Interviewer: The target is an HK97 gp10 family phage protein from unclassified Betaproteobacteria: MINFEEKRAAAAAHIRRTVDEVLKVAQSARASAMVAGGSKPHVSISKQVSDLNDAYFRAMLSGIEFATRGHFDHGRESYGFTEWILRGRLVDVTVRAKQGDPG

The starting antibody Fv, numbered sequentially along each chain, is: VH: QVQLQQPGAELVKPGASVRLSCKASGYTFTLGIMYWVRQRPGQGLQSIGGIFPGNGIINFNERFKTKATLTVDKSSSIAYLQLNSLTSEDSAVYYCTRFVYLYGGAGFDYWGQGTLVTVSA VL: DIQMTQTTSSLSASLGDRVTISCRASQDISNYLNWYQQKPDGTVKLLIYYTSNLYSGVSSRFSGSGSGTDYSLTIKNLEQEDIATYFCQQPLSDPYTFGGGTKLEIK

Predicted starting complex, target first:
């Protein structure tokens, strides 16, 4: 007999682990992150970059794809920022990058 | 320039273990994902798994979960693949390669030269 | 697992020719399809990512196309340096998988 509670607990743990890994990648890249949602969490990440080809920023995107086993779309520009959306199996992630002067 | 340096060959006996190394340079090691890919003689490429050195996250191809162990030495920028309980079916070239997001895609953009592992009595 | 199939295992052509190498996925991979070149000495390079994007530093003689389950790599104006085995690969779903390869020989 299959133990439904054990399967449910394992699935929930896998989701929490995935969220934690995404947050860890964002923190390592010094990006802001917020988590929302119920059974399928959504992580919103924001970062200001001088260049979208910045190595730390690209590494963050790669790390999030690795953690979620998902893929970001091509990105789309919106009022002063570029936004990428990853719709993963367990977790959704949105990354917004505001491109500014190097300072 | 990104470079992934691997030893050329390893000769090992059946039942033994071997640890393959991949020395990375030309980028910040903790910010790249390192993958391992094998190619048996006359055959295609098969991914083994990858590791994100910055936080230690590992993804395995399920077929290799008991055969292989992935580790890194962050201070020396070396990734390691350990292969256990070797048989002749493990004889192959083993590549390390960097996995990256490419804005609308992903891929293995830099490859080591490969290490030829020969398992022979 | 997503199976990647390259039905042509080897191909002969002449210098200056145009060749096309095919790749089929066992399910829709939504243009998540890469091409790699493996030289006879074992050196591997990324050529094309996401079906049609040329990787930095790759000759414009290479191009990619396709959608759904069917994809192709085209090499025009063949040169001696194009002697290699070409692999397709999907980065959509773990485990990431490769086609069996197409070996290109020049007559």
């Amino acid at each position: 007999m299959i133990n439904f509670e054990e399967k449910r607990a394992a699935a929930a743990a896998h989701i929490r682990r995935t969220v934690d890994e995404v947050l860890k990648v964002a923190q390592s890249a010094r990006a802001s992150a917020m988590v929302a949602g119920g059974s399928k969490p959504h992580v919103s990440i924001s970062k200001q970059v001088s260049d979208l080809n910045d190595a730390y920023f690209r590494a963050m995107l790669s790390g999030i794809e690795f953690a979620t086993r998902g893929h970001f779309d091509h990105g789309r520009e919106s009022y002063g920022f570029t936004e990428w959306i990853l719709r993963g199996r367990l977790v959704d992630v949105t990354v917004r990058a505001k491109q500014g002067d190097p300072g | 320039q990104v470079q992934l340096q691997q030893p050329g060959a390893e000769l090992v006996k059946p039942g033994a273990s071997v640890r393959l190394s991949c020395k990375a340079s030309g980028y910040t090691f903790t910010l790249g994902i390192m993958y391992w890919v094998r190619q048996r003689p006359g055959q295609g490429l098969q991914s083994i798994g990858g590791i994100f050195p910055g936080n230690g996250i590992i993804n395995f191809n399920e077929r290799f979960k008991t055969k292989a162990t992935l580790t890194v030495d962050k201070s020396s920028s070396i990734a390691y693949l350990q292969l256990n309980s070797l048989t002749s079916e493990d004889s192959a070239v083993y590549y390390c390669t960097r996995f990256v997001y490419l804005y609308g895609g992903a891929g293995f953009d830099y490859w080591g030269q490969g290490t030829l592992v020969t398992v022979s009595a | 697992d997503i199976q990647m199939t390259q039905t042509t295992s080897s191909l002969s052509a002449s210098l200056g020719d145009r060749v096309t190498i095919s790749c089929r996925a066992s399910q829709d991979i939504s243009n998540y399809l890469n091409w790699y070149q493996q030289k006879p000495d074992g050196t591997v390079k990324l050529l094309i990512y996401y079906t049609s994007n040329l990787y930095s530093g790759v000759s414009s003689r290479f191009s990619g196309s396709g959608s759904g389950t069917d994809y192709s790599l085209t090499i025009k104006n063949l040169e001696q340096e194009d002697i290699a085995t070409y692999f397709c690969q999907q980065p959509l779903s773990d485990p990431y998988t490769f086609g069996g390869g197409t070996k290109l020989e020049i007559k």

Designer: Every structure and every effect on binding here is a computed prediction, not a measurement.

Interviewer: Is binding to the target worse or better with light-chain p.Asp94Glu?

Designer: Neither; predicted binding is about unchanged, so the start remains the incumbent, the best design so far. In CDR-L3, Asp94 rests against target Arg69 and forms a salt bridge with it. The longer glutamate keeps the charge but only grazes target Phe66 and Arg69, at no apparent cost.

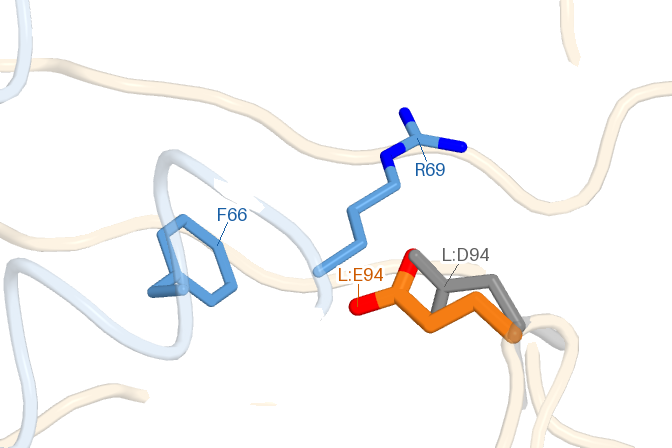
Light-chain p.Asp94Glu, with the old side chain gray, the new one orange, and target Phe66 and Arg69 blue. Here and below, any dashes link polar atoms that lie close in one sampled model; the text follows the consensus of the predictions, so the two can differ.

Interviewer: Tell me whether heavy-chain p.Tyr101Leu/p.Ala106Lys leaves binding better or worse than the incumbent's.

Designer: Better, by prediction, and both CDR-H3 edits are carried forward. Ala106 hardly reaches the target, whereas Lys106 forms a salt bridge with target Glu65 and a hydrogen bond to the Phe72 backbone. Leu101 keeps contact with target Leu61 and Glu65 but gives up the tyrosine's hydrogen bonds, including those to Asp73 and Trp84. The new charge pair may outweigh those losses, but the edits come together, so neither can take the credit alone.

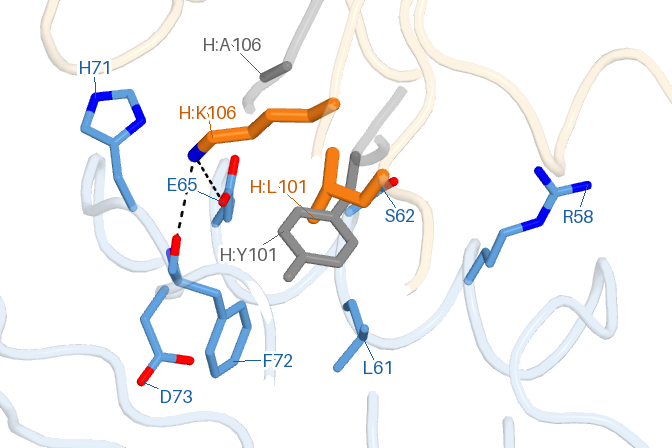
Heavy-chain p.Tyr101Leu/p.Ala106Lys among target residues including Leu61, Glu65, Phe72 and Asp73.

Interviewer: Would the heavy-chain p.Gly54Trp mutant bind better or worse than that new incumbent?

Designer: It is predicted to bind better, and it becomes the incumbent. Gly54 in CDR-H2 makes no lasting contact, while tryptophan lies against target Ser28, Ala29, Tyr56 and Ala59. Its broad ring plausibly suits this helical surface, where small side chains leave room for it. The binder's pose also shifts, changing contacts elsewhere, so the gain may not be wholly local.

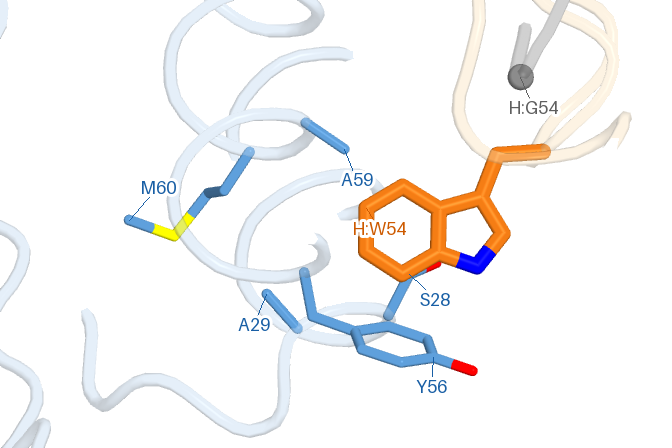
Heavy-chain p.Gly54Trp with target Ser28, Ala29, Tyr56, Ala59 and Met60.

Interviewer: Could heavy-chain p.Phe99Trp give the binder a tighter hold?

Designer: No, the modelled hold stays similar, and Phe99 remains. Neither ring makes a consistent target contact from this CDR-H3 position, so the added bulk seems to have nothing to engage.

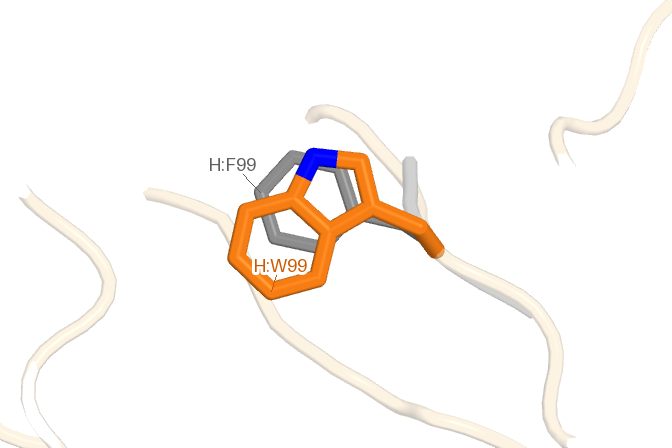
Heavy-chain p.Phe99Trp, with no target residue near enough to draw.

Interviewer: Is binding worse or better with heavy-chain p.Asn59Tyr?

Designer: Worse, as predicted from the structure. Asn59 in CDR-H2 hydrogen-bonds to target Arg69 and the backbone of target Phe66. Tyrosine still touches both residues but makes neither bond. I infer that the short amide fits the polar groups where this helix ends. Contacts gained elsewhere with target His71 do not make up the difference.

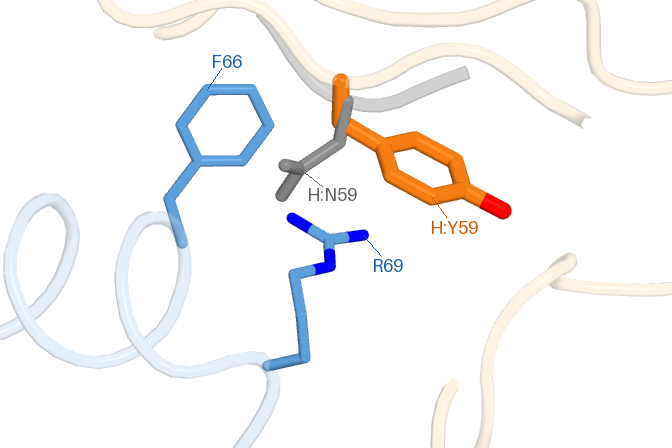
Heavy-chain p.Asn59Tyr beside target Phe66 and Arg69.

Interviewer: Tell me whether light-chain p.Tyr32Phe/p.Leu92Gly leaves binding better or worse.

Designer: Neither; computed binding looks about equal, and the pair is not kept. In CDR-L1, Phe32 leans on target His71 as the tyrosine does, which suggests the hydroxyl is dispensable. In CDR-L3, Gly92 trades leucine's packing against that histidine for a backbone hydrogen bond to it. The two edits could also be offsetting each other.

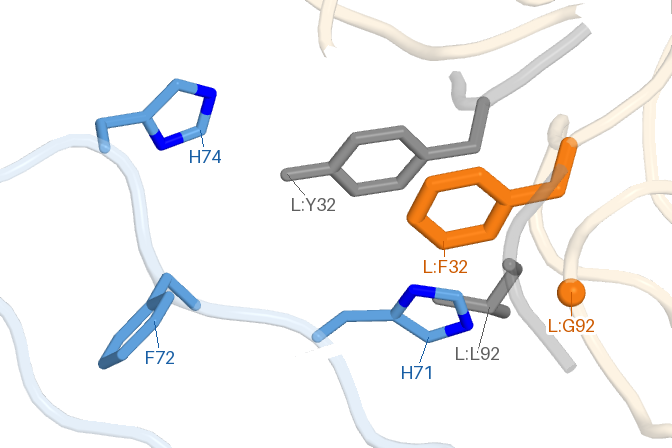
Light-chain p.Tyr32Phe/p.Leu92Gly with target His71, Phe72 and His74.

Interviewer: Would light-chain p.Asp94Glu, now made on the current incumbent, bind better or worse?

Designer: Worse, the prediction says, so Asp94 stays. Glutamate retains the salt bridge to target Arg69 but loses aspartate's close packing against it, perhaps because the longer side chain sits less snugly. An edit that is neutral in one design can be costly in another.

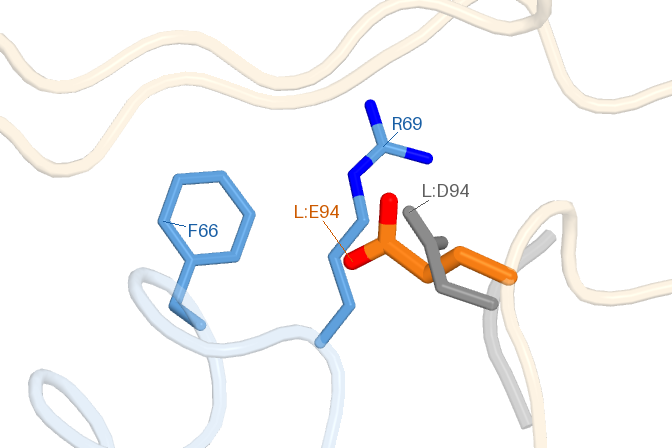
Light-chain p.Asp94Glu near target Phe66 and Arg69.

Interviewer: Could heavy-chain p.Leu101His/p.Gly104Arg tighten the hold?

Designer: No, a looser hold is expected. In CDR-H3, His101 gains a hydrogen bond to target Glu65 but loses leucine's packing and backbone hydrogen bond with target Arg58. Arg104, like the glycine, only skims target His74. Packing also lapses between heavy-chain Asn55 and target Lys24, and between light-chain Asp94 and target Arg69. Either edit could be responsible, and neither is kept.

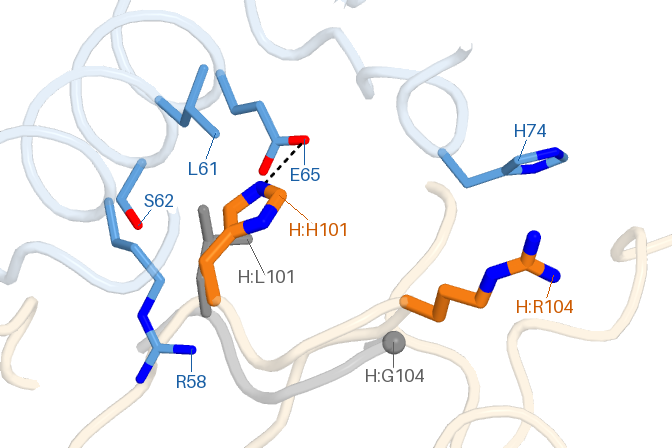
Heavy-chain p.Leu101His/p.Gly104Arg with target Arg58, Leu61, Ser62, Glu65 and His74.

Interviewer: Is binding worse or better with heavy-chain p.Trp54Leu?

Designer: Predicted binding is worse. Leucine reaches target Ser28 but leaves Ala29, Tyr56 and Ala59, which the tryptophan also covers. With both glycine and leucine behind tryptophan, this position seems to reward a wide, flat surface more than hydrophobicity alone.

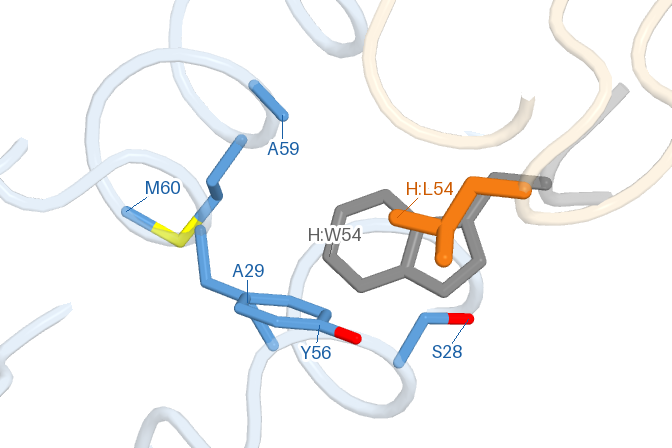
Heavy-chain p.Trp54Leu with target Ser28, Ala29, Tyr56, Ala59 and Met60.

Interviewer: Tell me whether heavy-chain p.Phe52Met leaves binding better or worse than the incumbent's.

Designer: Worse, as modelled. Phe52 in CDR-H2 sits against target Gly63 and Phe66. Methionine keeps both and adds target Val25, while neighbouring heavy-chain Trp54 gains Val25 and loses target Tyr56. The contacts alone don't settle why this is worse, though a rigid ring may fit the helix and support the tryptophan better than a flexible chain.

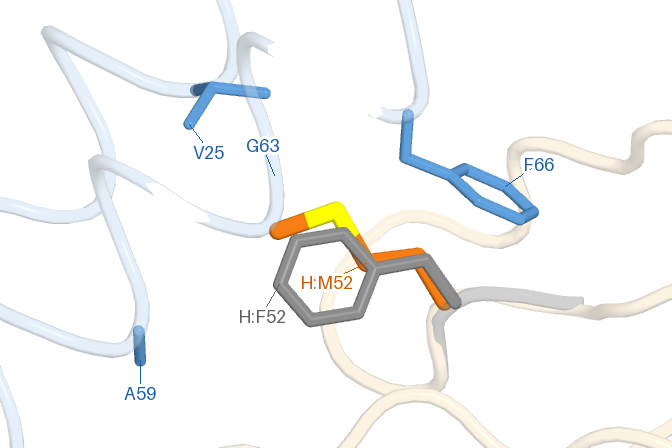
Heavy-chain p.Phe52Met with target Val25, Ala59, Gly63 and Phe66.

Interviewer: Would the heavy-chain p.Gly50Tyr mutant bind better or worse?

Designer: Far worse, by prediction. Gly50 in CDR-H2 lies just within reach of target Phe66. With tyrosine there, the binder cannot be placed reliably on the target, so there are no new contacts to read. A likely cause is that the ring crowds the space Phe66 occupies.

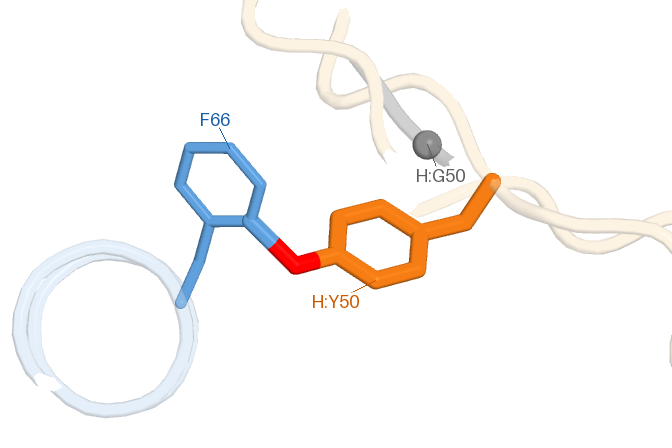
Heavy-chain p.Gly50Tyr beside target Phe66.

Interviewer: Could heavy-chain p.Asn59Phe/p.Gly104Ser give a tighter hold?

Designer: No, the computed hold is far looser. Phe59 touches target Phe66 and Arg69, but its side chain cannot make asparagine's hydrogen bonds. Ser104, like glycine, merely brushes target His74. The lost bonds echo the tyrosine mutant at position 59, although replacing a flexible glycine in CDR-H3 may contribute too.

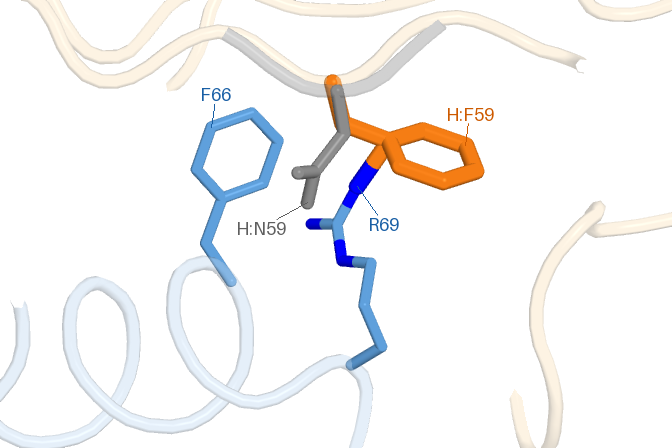
Heavy-chain p.Asn59Phe with target Phe66 and Arg69.

Interviewer: Is binding worse or better with heavy-chain p.Gly50Arg?

Designer: Predicted binding is far worse. In place of glycine's light touch on target Phe66, there is again no dependable arrangement of the complex. Arginine and tyrosine differ in chemistry but are both large, which points to a lack of room. Gly50 stays.

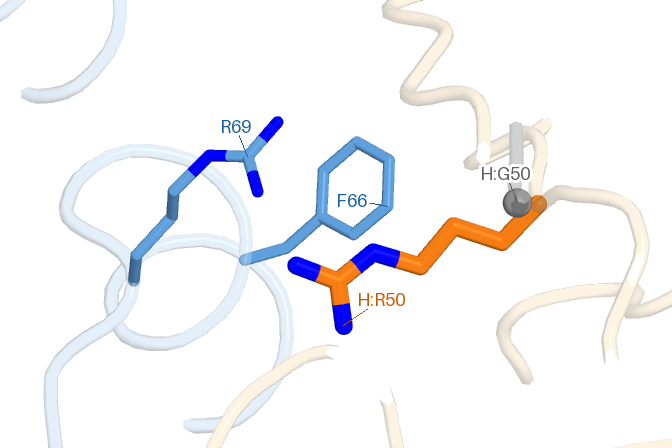
Heavy-chain p.Gly50Arg with target Phe66 and Arg69.

Interviewer: Tell me whether heavy-chain p.Leu31Asn leaves binding better or worse.

Designer: Worse, in the prediction. Leu31 in CDR-H1 covers target Ala55, Tyr56 and Ala59. Asparagine loses Ala55 and brings a polar amide to a largely nonpolar patch, where shedding its water is probably poorly repaid. New contacts from heavy-chain Trp54 to target Ser28 and Met60 do not rescue the mutant.

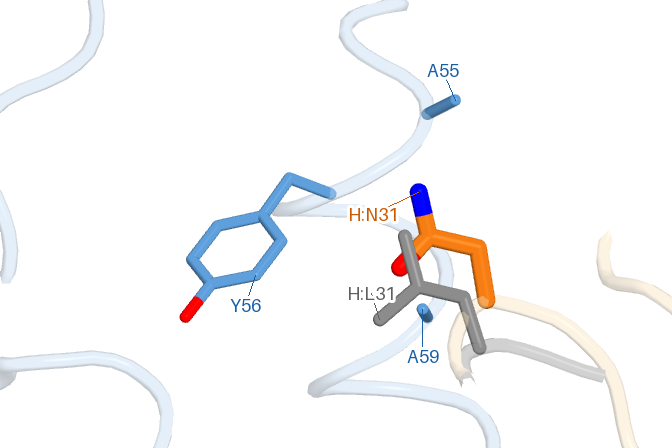
Heavy-chain p.Leu31Asn with target Ala55, Tyr56 and Ala59.

Interviewer: Would the heavy-chain p.Tyr103Lys/light-chain p.Tyr50Asp mutant bind better or worse than the incumbent?

Designer: Neither; it is expected to bind about the same, and the incumbent stands. Heavy-chain position 103, in CDR-H3, scarcely meets target Arg58 with either side chain. In CDR-L2, Asp50 loses the tyrosine's hydrogen bond and packing with target His74. Heavy-chain Asn59 also loses its bond to target Arg69. The contacts don't explain why these losses are tolerated.

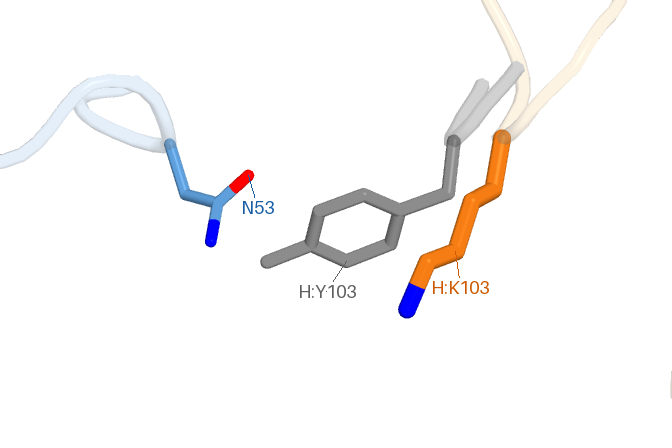
Heavy-chain p.Tyr103Lys near target Asn53.

Interviewer: Could light-chain p.Pro91Leu give the binder a tighter hold?

Designer: Yes, a tighter hold is predicted, and this mutant becomes the incumbent. Pro91 in CDR-L3 has no persistent target contact at this stage, while Leu91 hydrogen-bonds through its backbone to target His71. Light-chain Leu92 swaps its packing on that histidine for a backbone bond too, and heavy-chain Lys106 gains hydrogen bonds to target His71 and the Gly70 backbone. The new side chain probably acts indirectly, settling the binder's loops around this target loop.

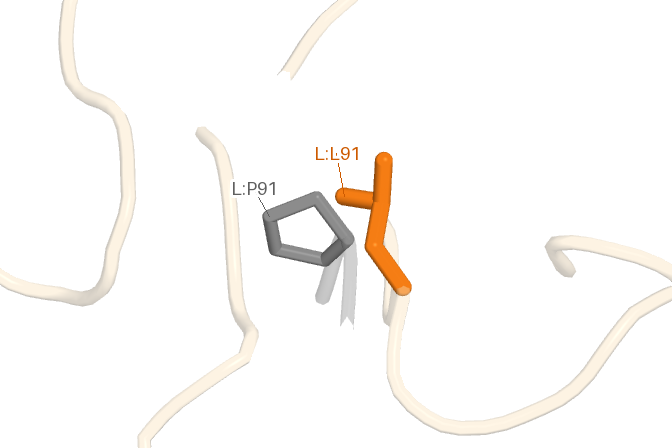
Light-chain p.Pro91Leu, with no target residue near enough to draw.

Interviewer: Is binding worse or better with light-chain p.Leu91Asn?

Designer: Worse, as computed, so Leu91 is kept. Asn91 loses the backbone hydrogen bond to target His71, and heavy-chain Lys106 loses its bond to target Gly70. Asparagine has the same backbone groups as leucine, so simply removing proline seems insufficient. Leucine's nonpolar bulk may be what positions the loop.

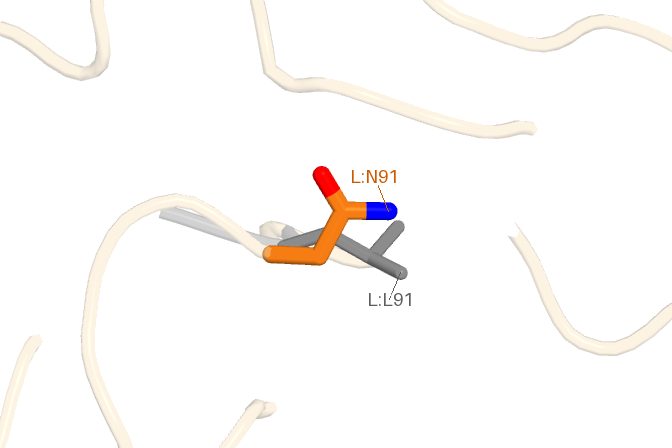
Light-chain p.Leu91Asn, with no target residue near enough to draw.

Interviewer: Which design ranks best overall?

Designer: The one combining heavy-chain p.Gly54Trp/p.Tyr101Leu/p.Ala106Lys with light-chain p.Pro91Leu. It is predicted to bind far better than the start, with a confidently modelled interface. Its sequence is: VH: QVQLQQPGAELVKPGASVRLSCKASGYTFTLGIMYWVRQRPGQGLQSIGGIFPWNGIINFNERFKTKATLTVDKSSSIAYLQLNSLTSEDSAVYYCTRFVLLYGGKGFDYWGQGTLVTVSA VL: DIQMTQTTSSLSASLGDRVTISCRASQDISNYLNWYQQKPDGTVKLLIYYTSNLYSGVSSRFSGSGSGTDYSLTIKNLEQEDIATYFCQQLLSDPYTFGGGTKLEIK

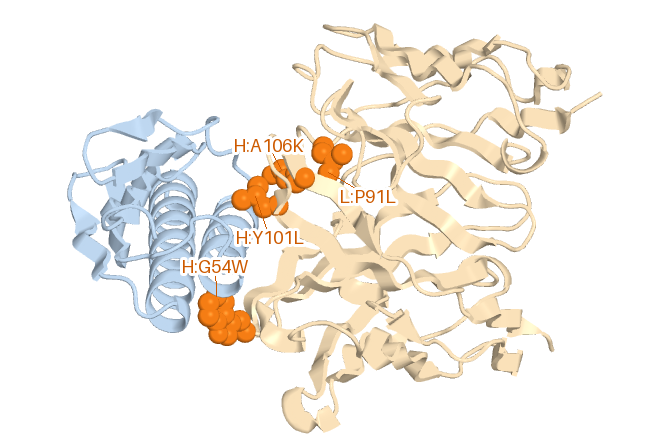
The whole final complex, with the target pale blue, the binder pale orange, and side chains that differ from the start as orange spheres.

Interviewer: What does this target want from a binder?

Designer: On its helices, the predictions favor nonpolar and aromatic cover from the heavy chain. That means leucine at 31 over target Ala55, Tyr56 and Ala59, a broad tryptophan at 54 extending to target Ser28 and Ala29, and phenylalanine at 52 against target Gly63 and Phe66. Heavy-chain Ile33, Tyr35 and Ile57 also surround Phe66, though no mutant tests them.

Around the helix end and the following loop, they favor well-placed polar groups. Heavy-chain Asn59 bonds to target Arg69 and the Phe66 backbone. Heavy-chain Lys106 pairs with target Glu65 and reaches Gly70 and His71, though its benefit is seen only together with heavy-chain Leu101, which lies on target Leu61 and Ser62. The light chain meets target His71 with an aromatic ring at 32 and the backbone at 91 and 92, with leucine preferred at 91.

The predictions argue most strongly against bulk at heavy-chain Gly50. In that chain they also disfavor aromatic rings at 59, asparagine at 31, methionine at 52 and smaller residues at 54. In the light chain, they advise against asparagine at 91 and against lengthening Asp94 to glutamate.